Q: The target is an AHH domain-containing protein from Cellvibrionaceae: SAIIFHDCIIQCCLSYAPFSMTLRLLLSWARVRIDDPHNGCWLPRDWEDRLQMPNHLRNAVPHRRIHHRQYYLWLNARIQPALIRTPDQLVNVLRLIRVALQSGAVPPNVMPRTGR

The starting minibinder is: DRWEEFRELAIETLRKLLEKHGDKMSEEDKARARRLIRELLTGSAEEFAGKVIEQVRKLEEKGFQ

This is the structural model for those sequences.
């Protein structure tokens, strides 16, 4: 079985919050598909798998420890349609989210309760 | 062709806003929405994408959805 998983950032956001007309148009304008690398984030499977990851993923939030209410709220706070005016800005927001997840630079309430 | 999906979504979005909220929208907002629909139907989606998104954003900020 795999020790690294791909997560679709936009899909998680959209499954929890109302679908913004502005965000839908921005995604279409930027041509960011669900499987687009800009929308993707490779994460270790779980806490124990981090030790087998490349250096840049050694502190990553594990895939099995996200996809919960606080994670979705955190995503929605960062993907702000009012502040995203261009496709490049959308791609950059997704990049910053990916960096935060892959470096573990997230608030404690986003991190899973178990595995500590 | 790469712009056809955006064109269709943009026209649909503007038309639904006019249909659902037209009685509450200002005449100026309605005129701009209708103009953008005409431009999307007859012109370049690429040229007008920014203006469409900005108009939709402003309407959403006013509570129209």
């Amino acid at each position: 079985s795999a020790i690294i998983f791909h997560d679709c950032i936009i899909q998680c956001c959209l499954s929890y919050a109302p679908f913004s007309m502005t965000l839908r148009l921005l995604l279409s304008w930027a041509r960011v598909r669900i499987d687009d690398p800009h929308n993707g984030c490779w994460l270790p499977r779980d806490w124990e798998d981090r030790l087998q990851m490349p250096n840049h993923l050694r502190n990553a939030v594990p895939h099995r420890r996200i996809h919960h209410r606080q994670y979705y709220l955190w995503l929605n706070a960062r993907i702000q349609p009012a502040l995203i005016r261009t496709p490049d800005q959308l791609v950059n927001v997704l990049r910053l989210i990916r960096v935060a997840l892959q470096s573990g630079a997230v608030p404690p309430n986003v991190m899973p309760r178990t595995g500590r | 062709d790469r712009w056809e999906e955006f064109r269709e979504l943009a026209i649909e979005t503007l038309r639904k806003l006019l249909e659902k909220h037209g009685d509450k929208m200002s005449e100026e907002d309605k005129a701009r929405a209708r103009r953008l629909i005409r431009e999307l139907l007859t012109g370049s989606a690429e040229e007008f994408a920014g203006k469409v998104i900005e108009q939709v954003r402003k309407l959403e900020e006013k509570g129209f959805q």

A: All structures and binding outcomes here are predictions, with no measured affinities behind them.

Q: In the first round, do L9E, I53R and E60H weaken binding?

A: Yes, the prediction is far weaker, with no reliable pose. In the parent, the best design so far, Leu9 rests against the target's Arg24 and Leu25, and Ile53 against its Leu25, Leu26 and Trp29. Charges probably suit this greasy surface poorly. The binder also gives up Glu60, which hydrogen-bonds to the target's Met21 and Thr22.

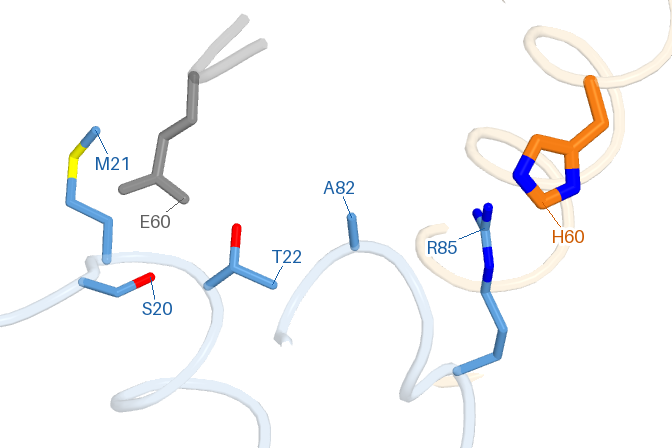
E60H overlaid on the parent's pose near target Ser20, Met21 and Thr22, with the old side chain gray, the new one orange and target residues blue. Here and below, any dashes link polar atoms that lie close in one sampled model; some don't hold up in repeat predictions, and the text doesn't count them.

Q: Would a variant with E5R, A45S, I53R and E60H outcompete the parent?

A: No, it would plausibly lose by a wide margin, and no convincing complex emerges. The binder's Glu5 only grazes the target and Ala45 has no lasting contact, so suspicion falls on the two repeated mutations. Restoring Leu9 is not enough.

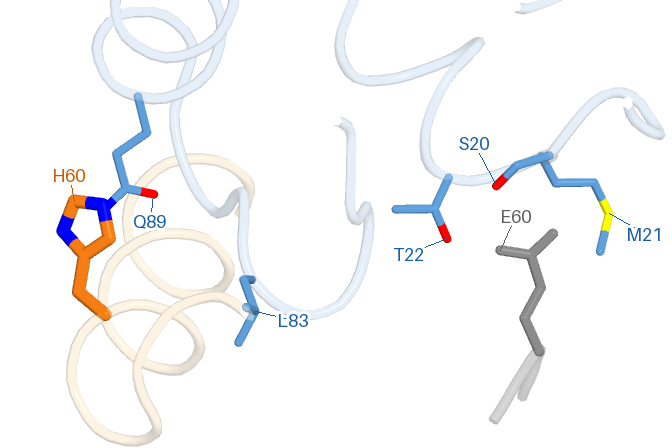
E60H overlaid on the parent's pose, with target Ser20, Met21, Thr22, Leu83 and Gln89.

Q: If V52A, V56Q and E61Y were the only differences, would binding remain the same?

A: No, it is predicted to fall sharply, leaving no dependable pose. The binder's Val52 and Glu61 are peripheral, but Val56 sits against the target's Met21 and Leu25. A polar amide between those hydrophobic side chains is a likely cost, though it is not tested alone.

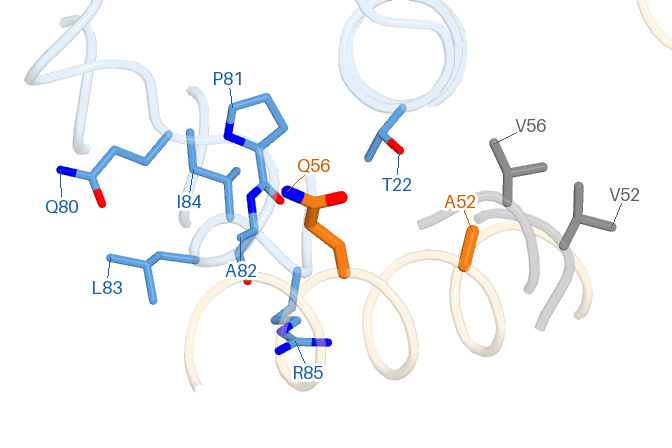
V56Q and V52A overlaid on the parent's pose, with target Thr22 and Gln80 through Arg85.

Q: Do F6L, G50A, E54D and V56I weaken binding?

A: Yes, greatly in the prediction, and the binder's placement becomes uncertain. Its Phe6 spans the target's Leu25, Ser28 and Trp29, which leucine may cover less well. Aspartate may fall short of Glu54's salt bridge to target Arg85, while positions 50 and 56 gain bulk. Modest substitutions can add up.

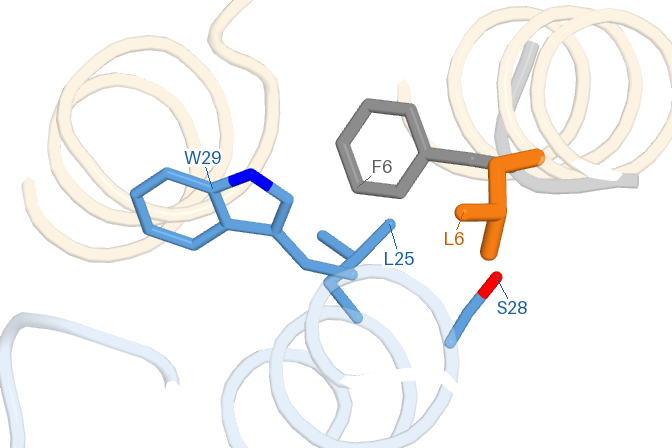
F6L overlaid on the parent's pose beside target Leu25, Ser28 and Trp29.

Q: Would F6M, A49Q and E60Q together outcompete the parent?

A: No, they would plausibly lose badly, with no trustworthy pose. The binder loses the Phe6 ring and puts a longer, polar group where Ala49 meets target Trp29. Its Glu60 bonds to the backbone near the start of a target helix, where negative charge is generally welcome. Glutamine keeps the shape but lacks that charge.

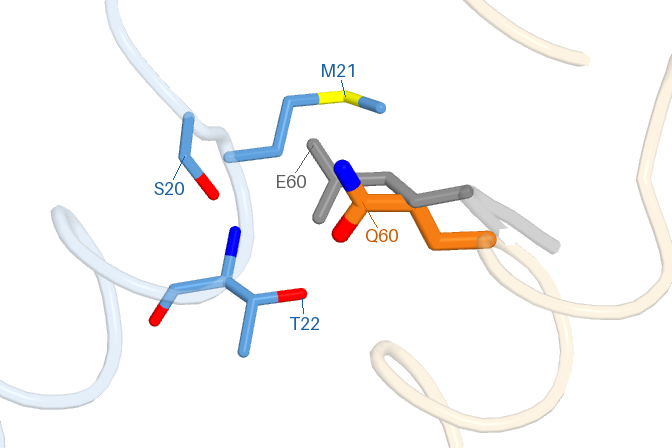
E60Q overlaid on the parent's pose beside target Ser20, Met21 and Thr22.

Q: With A10L, I53T and V56L, would binding stay the same?

A: No, predicted binding drops steeply and no clear pose remains. All three binder positions lie near the target's Leu25. Threonine offers less hydrophobic surface than Ile53, while the two leucines add bulk, so I suspect fit matters here as much as greasiness.

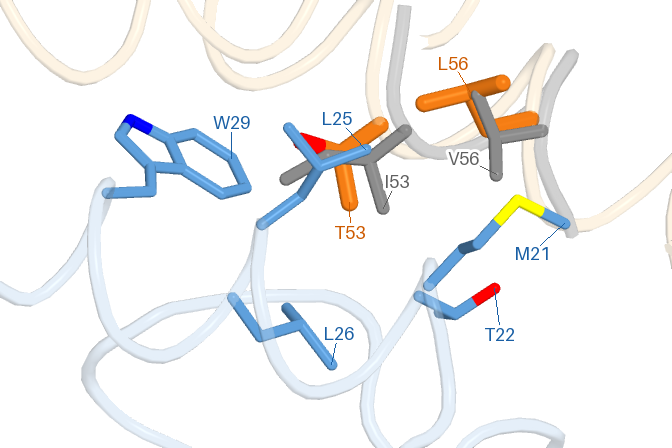
I53T and V56L overlaid on the parent's pose, with target Met21, Thr22, Leu25, Leu26 and Trp29.

Q: Do I53A, R57K and F64Y weaken binding?

A: Yes, the model has it weaker, though a pose survives. The binder's Ala53 touches target Pro81 in place of Leu25, Leu26 and Trp29, a probable loss of hydrophobic burial. Its Lys57 bonds to the target backbone at Asn76 and Ile79, whereas Arg57 reaches Pro81 and Ile84. The salt bridge to target Arg85 disappears, and binder position 64 stays marginal.

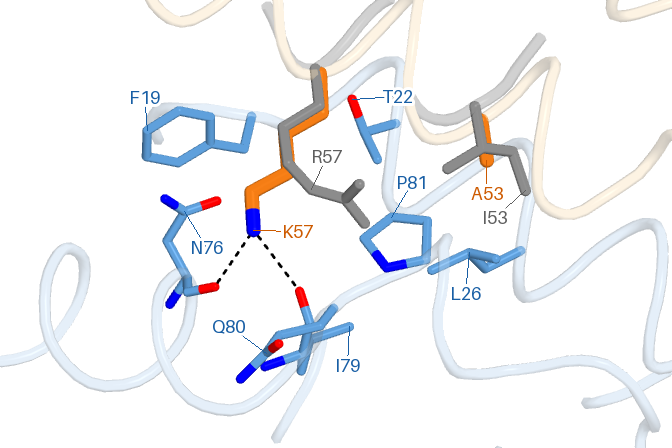
R57K and I53A, with the parent overlaid on the new pose, near target Thr22, Leu26, Asn76, Ile79 and Pro81.

Q: Would a variant carrying R57Y, E60F and E61M outcompete the parent?

A: No, it is expected to trail far behind, without a credible pose. The binder's Arg57 and Glu60 both hydrogen-bond to the target backbone. Tyrosine probably cannot mimic arginine's reach, and the phenylalanine ring cannot replace glutamate's bonds.

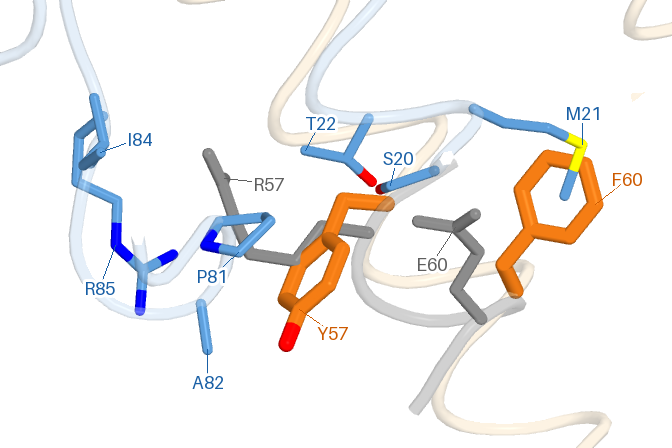
R57Y and E60F overlaid on the parent's pose, with target Met21, Thr22, Pro81, Ile84 and Arg85.

Q: If only I53F, E60F and E61V differed, would binding remain the same?

A: No, a large decrease is predicted, and the pose is unresolved. Keeping the binder's Arg57 does not rescue it. The Glu60 carboxylate is again missing, and a rigid ring at position 53 may crowd the target's Leu25, Leu26 and Trp29.

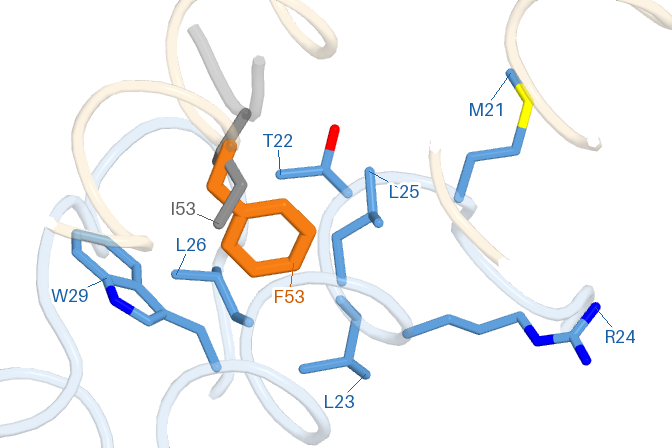
I53F overlaid on the parent's pose, with target Met21 through Leu26 and Trp29.

Q: Do R2P, K16E, F48K and Q55M weaken binding?

A: No, predicted binding looks about unchanged. The binder's Arg2 lies against the target's Arg31, placing like charges together. Pro2 removes that pairing and makes a hydrogen bond through its backbone, without a net gain for the set. The other three positions have no steady contact before or after. The starting design remains the parent.

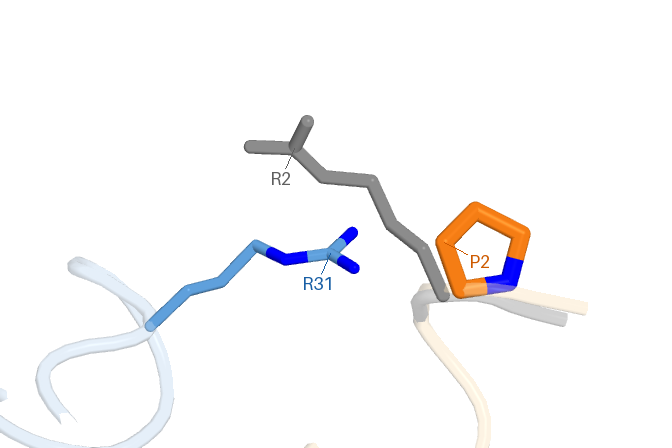
R2P beside target Arg31.

Q: Would T13V, G50W and E60Y together outcompete the parent?

A: No, they would plausibly lose, and the modelled pose shifts. The binder's Val13 still meets target Met21, and Trp50 reaches Leu26, Trp29, Pro81 and Ile84 on the target, where glycine only brushes Trp29. But Tyr60 leans on target Pro18, giving up the bonds to Met21 and Thr22, and the Arg85 salt bridge goes. The added packing apparently fails to compensate.

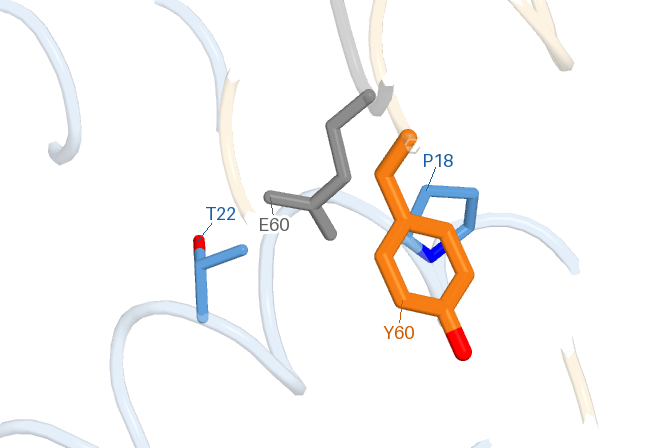
E60Y, with the parent overlaid on the new pose, near target Pro18 and Thr22.

Q: With R2P, F48L and G50P, would binding stay the same?

A: No, it is predicted to increase, and this variant becomes the parent. The binder's Pro50 now presses on target Trp29, and Pro2 lies against Arg31 without the charge repulsion. Leu48 stays off the interface. The binder's Arg57 also trades its contacts with target Pro81, Ile84 and Arg85 for new ones with Phe19 and Thr22. R2P earlier belonged to a neutral set, so G50P may contribute, but nothing isolates it.

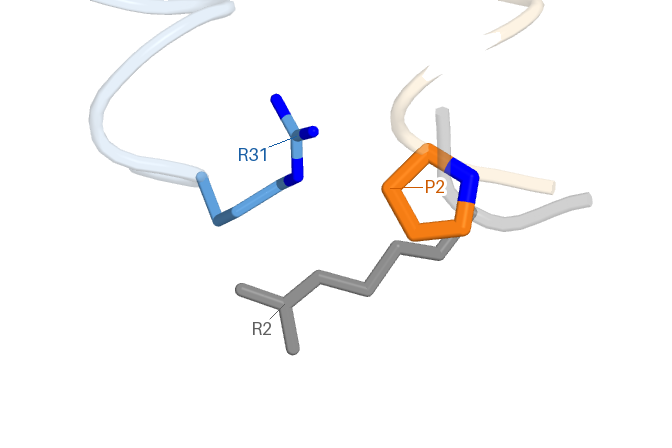
R2P next to target Arg31.

Q: Do L17A, A49K and E54Q weaken binding relative to this parent?

A: Yes, by a large predicted margin. The binder's Ala17 no longer reaches target Met21, and Gln54 loses the salt bridge to Arg85. Lys49 still touches target Trp29, but the binder's Pro50 and Ile53 both leave that ring, suggesting that the long lysine disrupts the packing there.

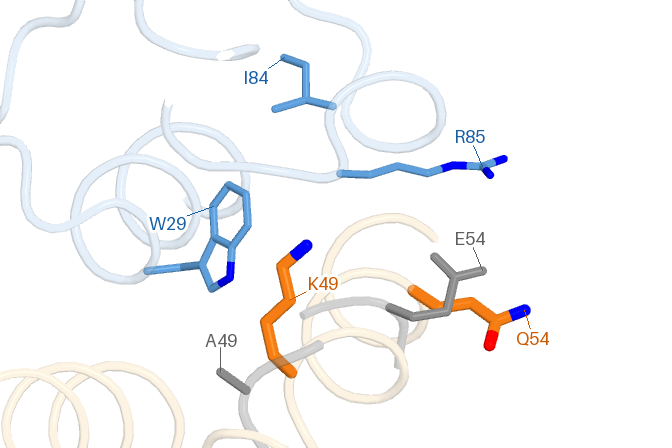
A49K and E54Q with target Trp29, Ile84 and Arg85.

Q: Would a variant with F6I, L9Y, P50R and E60D outcompete the parent?

A: No, it would plausibly be far weaker, with no settled pose. Three mutations reshape the binder's contacts around target Leu25 and Trp29. Aspartate keeps Glu60's charge but is one carbon shorter, perhaps too short to reach the target backbone from Ser20 to Thr22.

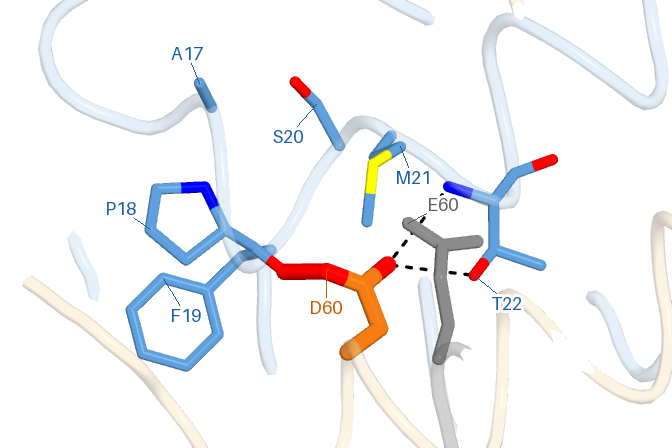
E60D overlaid on the parent's pose, with target Ala17 through Thr22.

Q: If E8R, L17A, E19R and K51P were the only differences, would binding remain the same?

A: No, the prediction improves, and all four carry forward into a new parent. None of the new residues holds a steady target contact, and Ala17 gives up target Met21. Elsewhere, binder Leu9 gains Met21, Ile53 gains target Pro81, and the Phe6 backbone bonds to target Ser28, while positions 49 and 50 leave Trp29. The contacts do not explain which mutation helps, but L17A is evidently tolerable in this company.

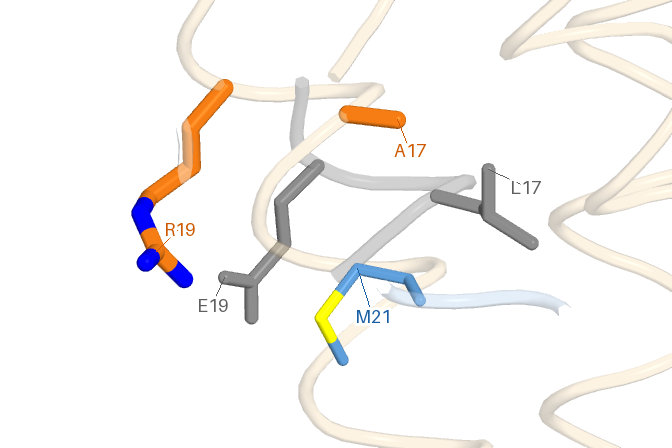
L17A and E19R with target Met21.

Q: Do W3Y, L9V, I53L and E60Q weaken binding?

A: Yes, severely in the prediction, which yields no reliable pose. The binder's Trp3 covers target Trp29 and Arg31, and tyrosine is smaller. Valine shortens Leu9, leucine moves Ile53's branch point, and glutamine removes Glu60's charge. All four alter interface residues, so the cause cannot be singled out.

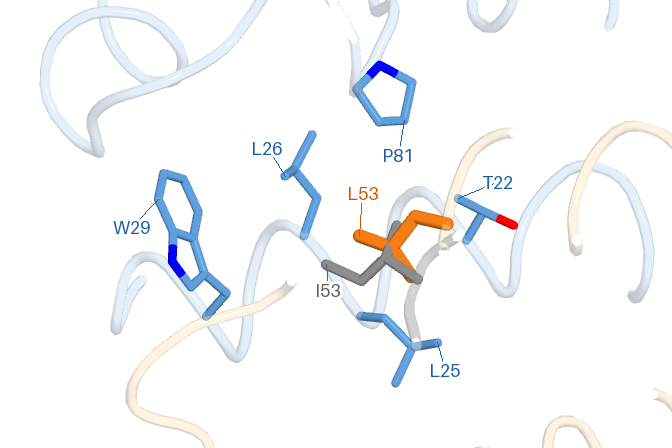
I53L overlaid on the parent's pose, with target Thr22, Leu25, Leu26, Trp29 and Pro81.

Q: Which design is best overall?

A: The one carrying R2P, E8R, L17A, E19R, F48L, G50P and K51P, predicted to bind far better than the start, with a confidently modelled interface. Its sequence is: DPWEEFRRLAIETLRKALRKHGDKMSEEDKARARRLIRELLTGSAEELAPPVIEQVRKLEEKGFQ

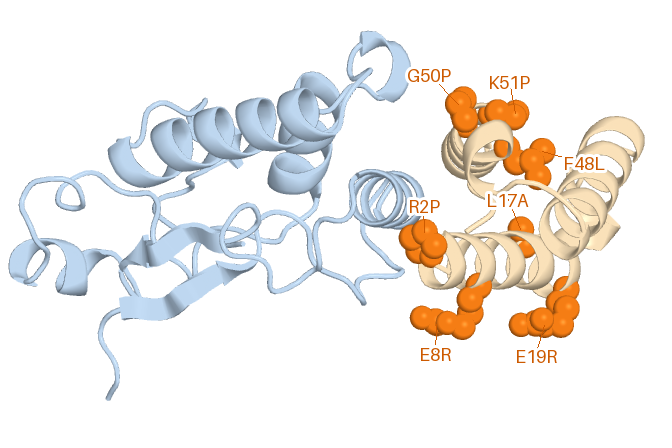
The final complex, with the target pale blue, the binder pale orange and side chains that differ from the start as orange spheres.

Q: What does this target want from a binder?

A: The predictions favor close hydrophobic packing on the target's Met21, Leu25, Leu26 and Trp29. The binder supplies it with aromatic Trp3 and Phe6 and aliphatic Leu9, Ile53 and Val56, with Thr13 also meeting Met21. They also favor glutamate at binder position 60, bonding to the target backbone from Ser20 to Thr22 and to the Thr22 side chain. Beside it, the binder's Arg57 rests on target Phe19, Thr22 and Pro81 and bonds to Asn76.

Every variant replacing binder Phe6, Leu9, Ile53, Val56 or Glu60 fares worse in the predictions, even with similar side chains, although each carries other mutations too. They therefore favor keeping that core, avoiding charge or altered bulk within it, and varying its surroundings, as with the uncharged Pro2 beside target Arg31.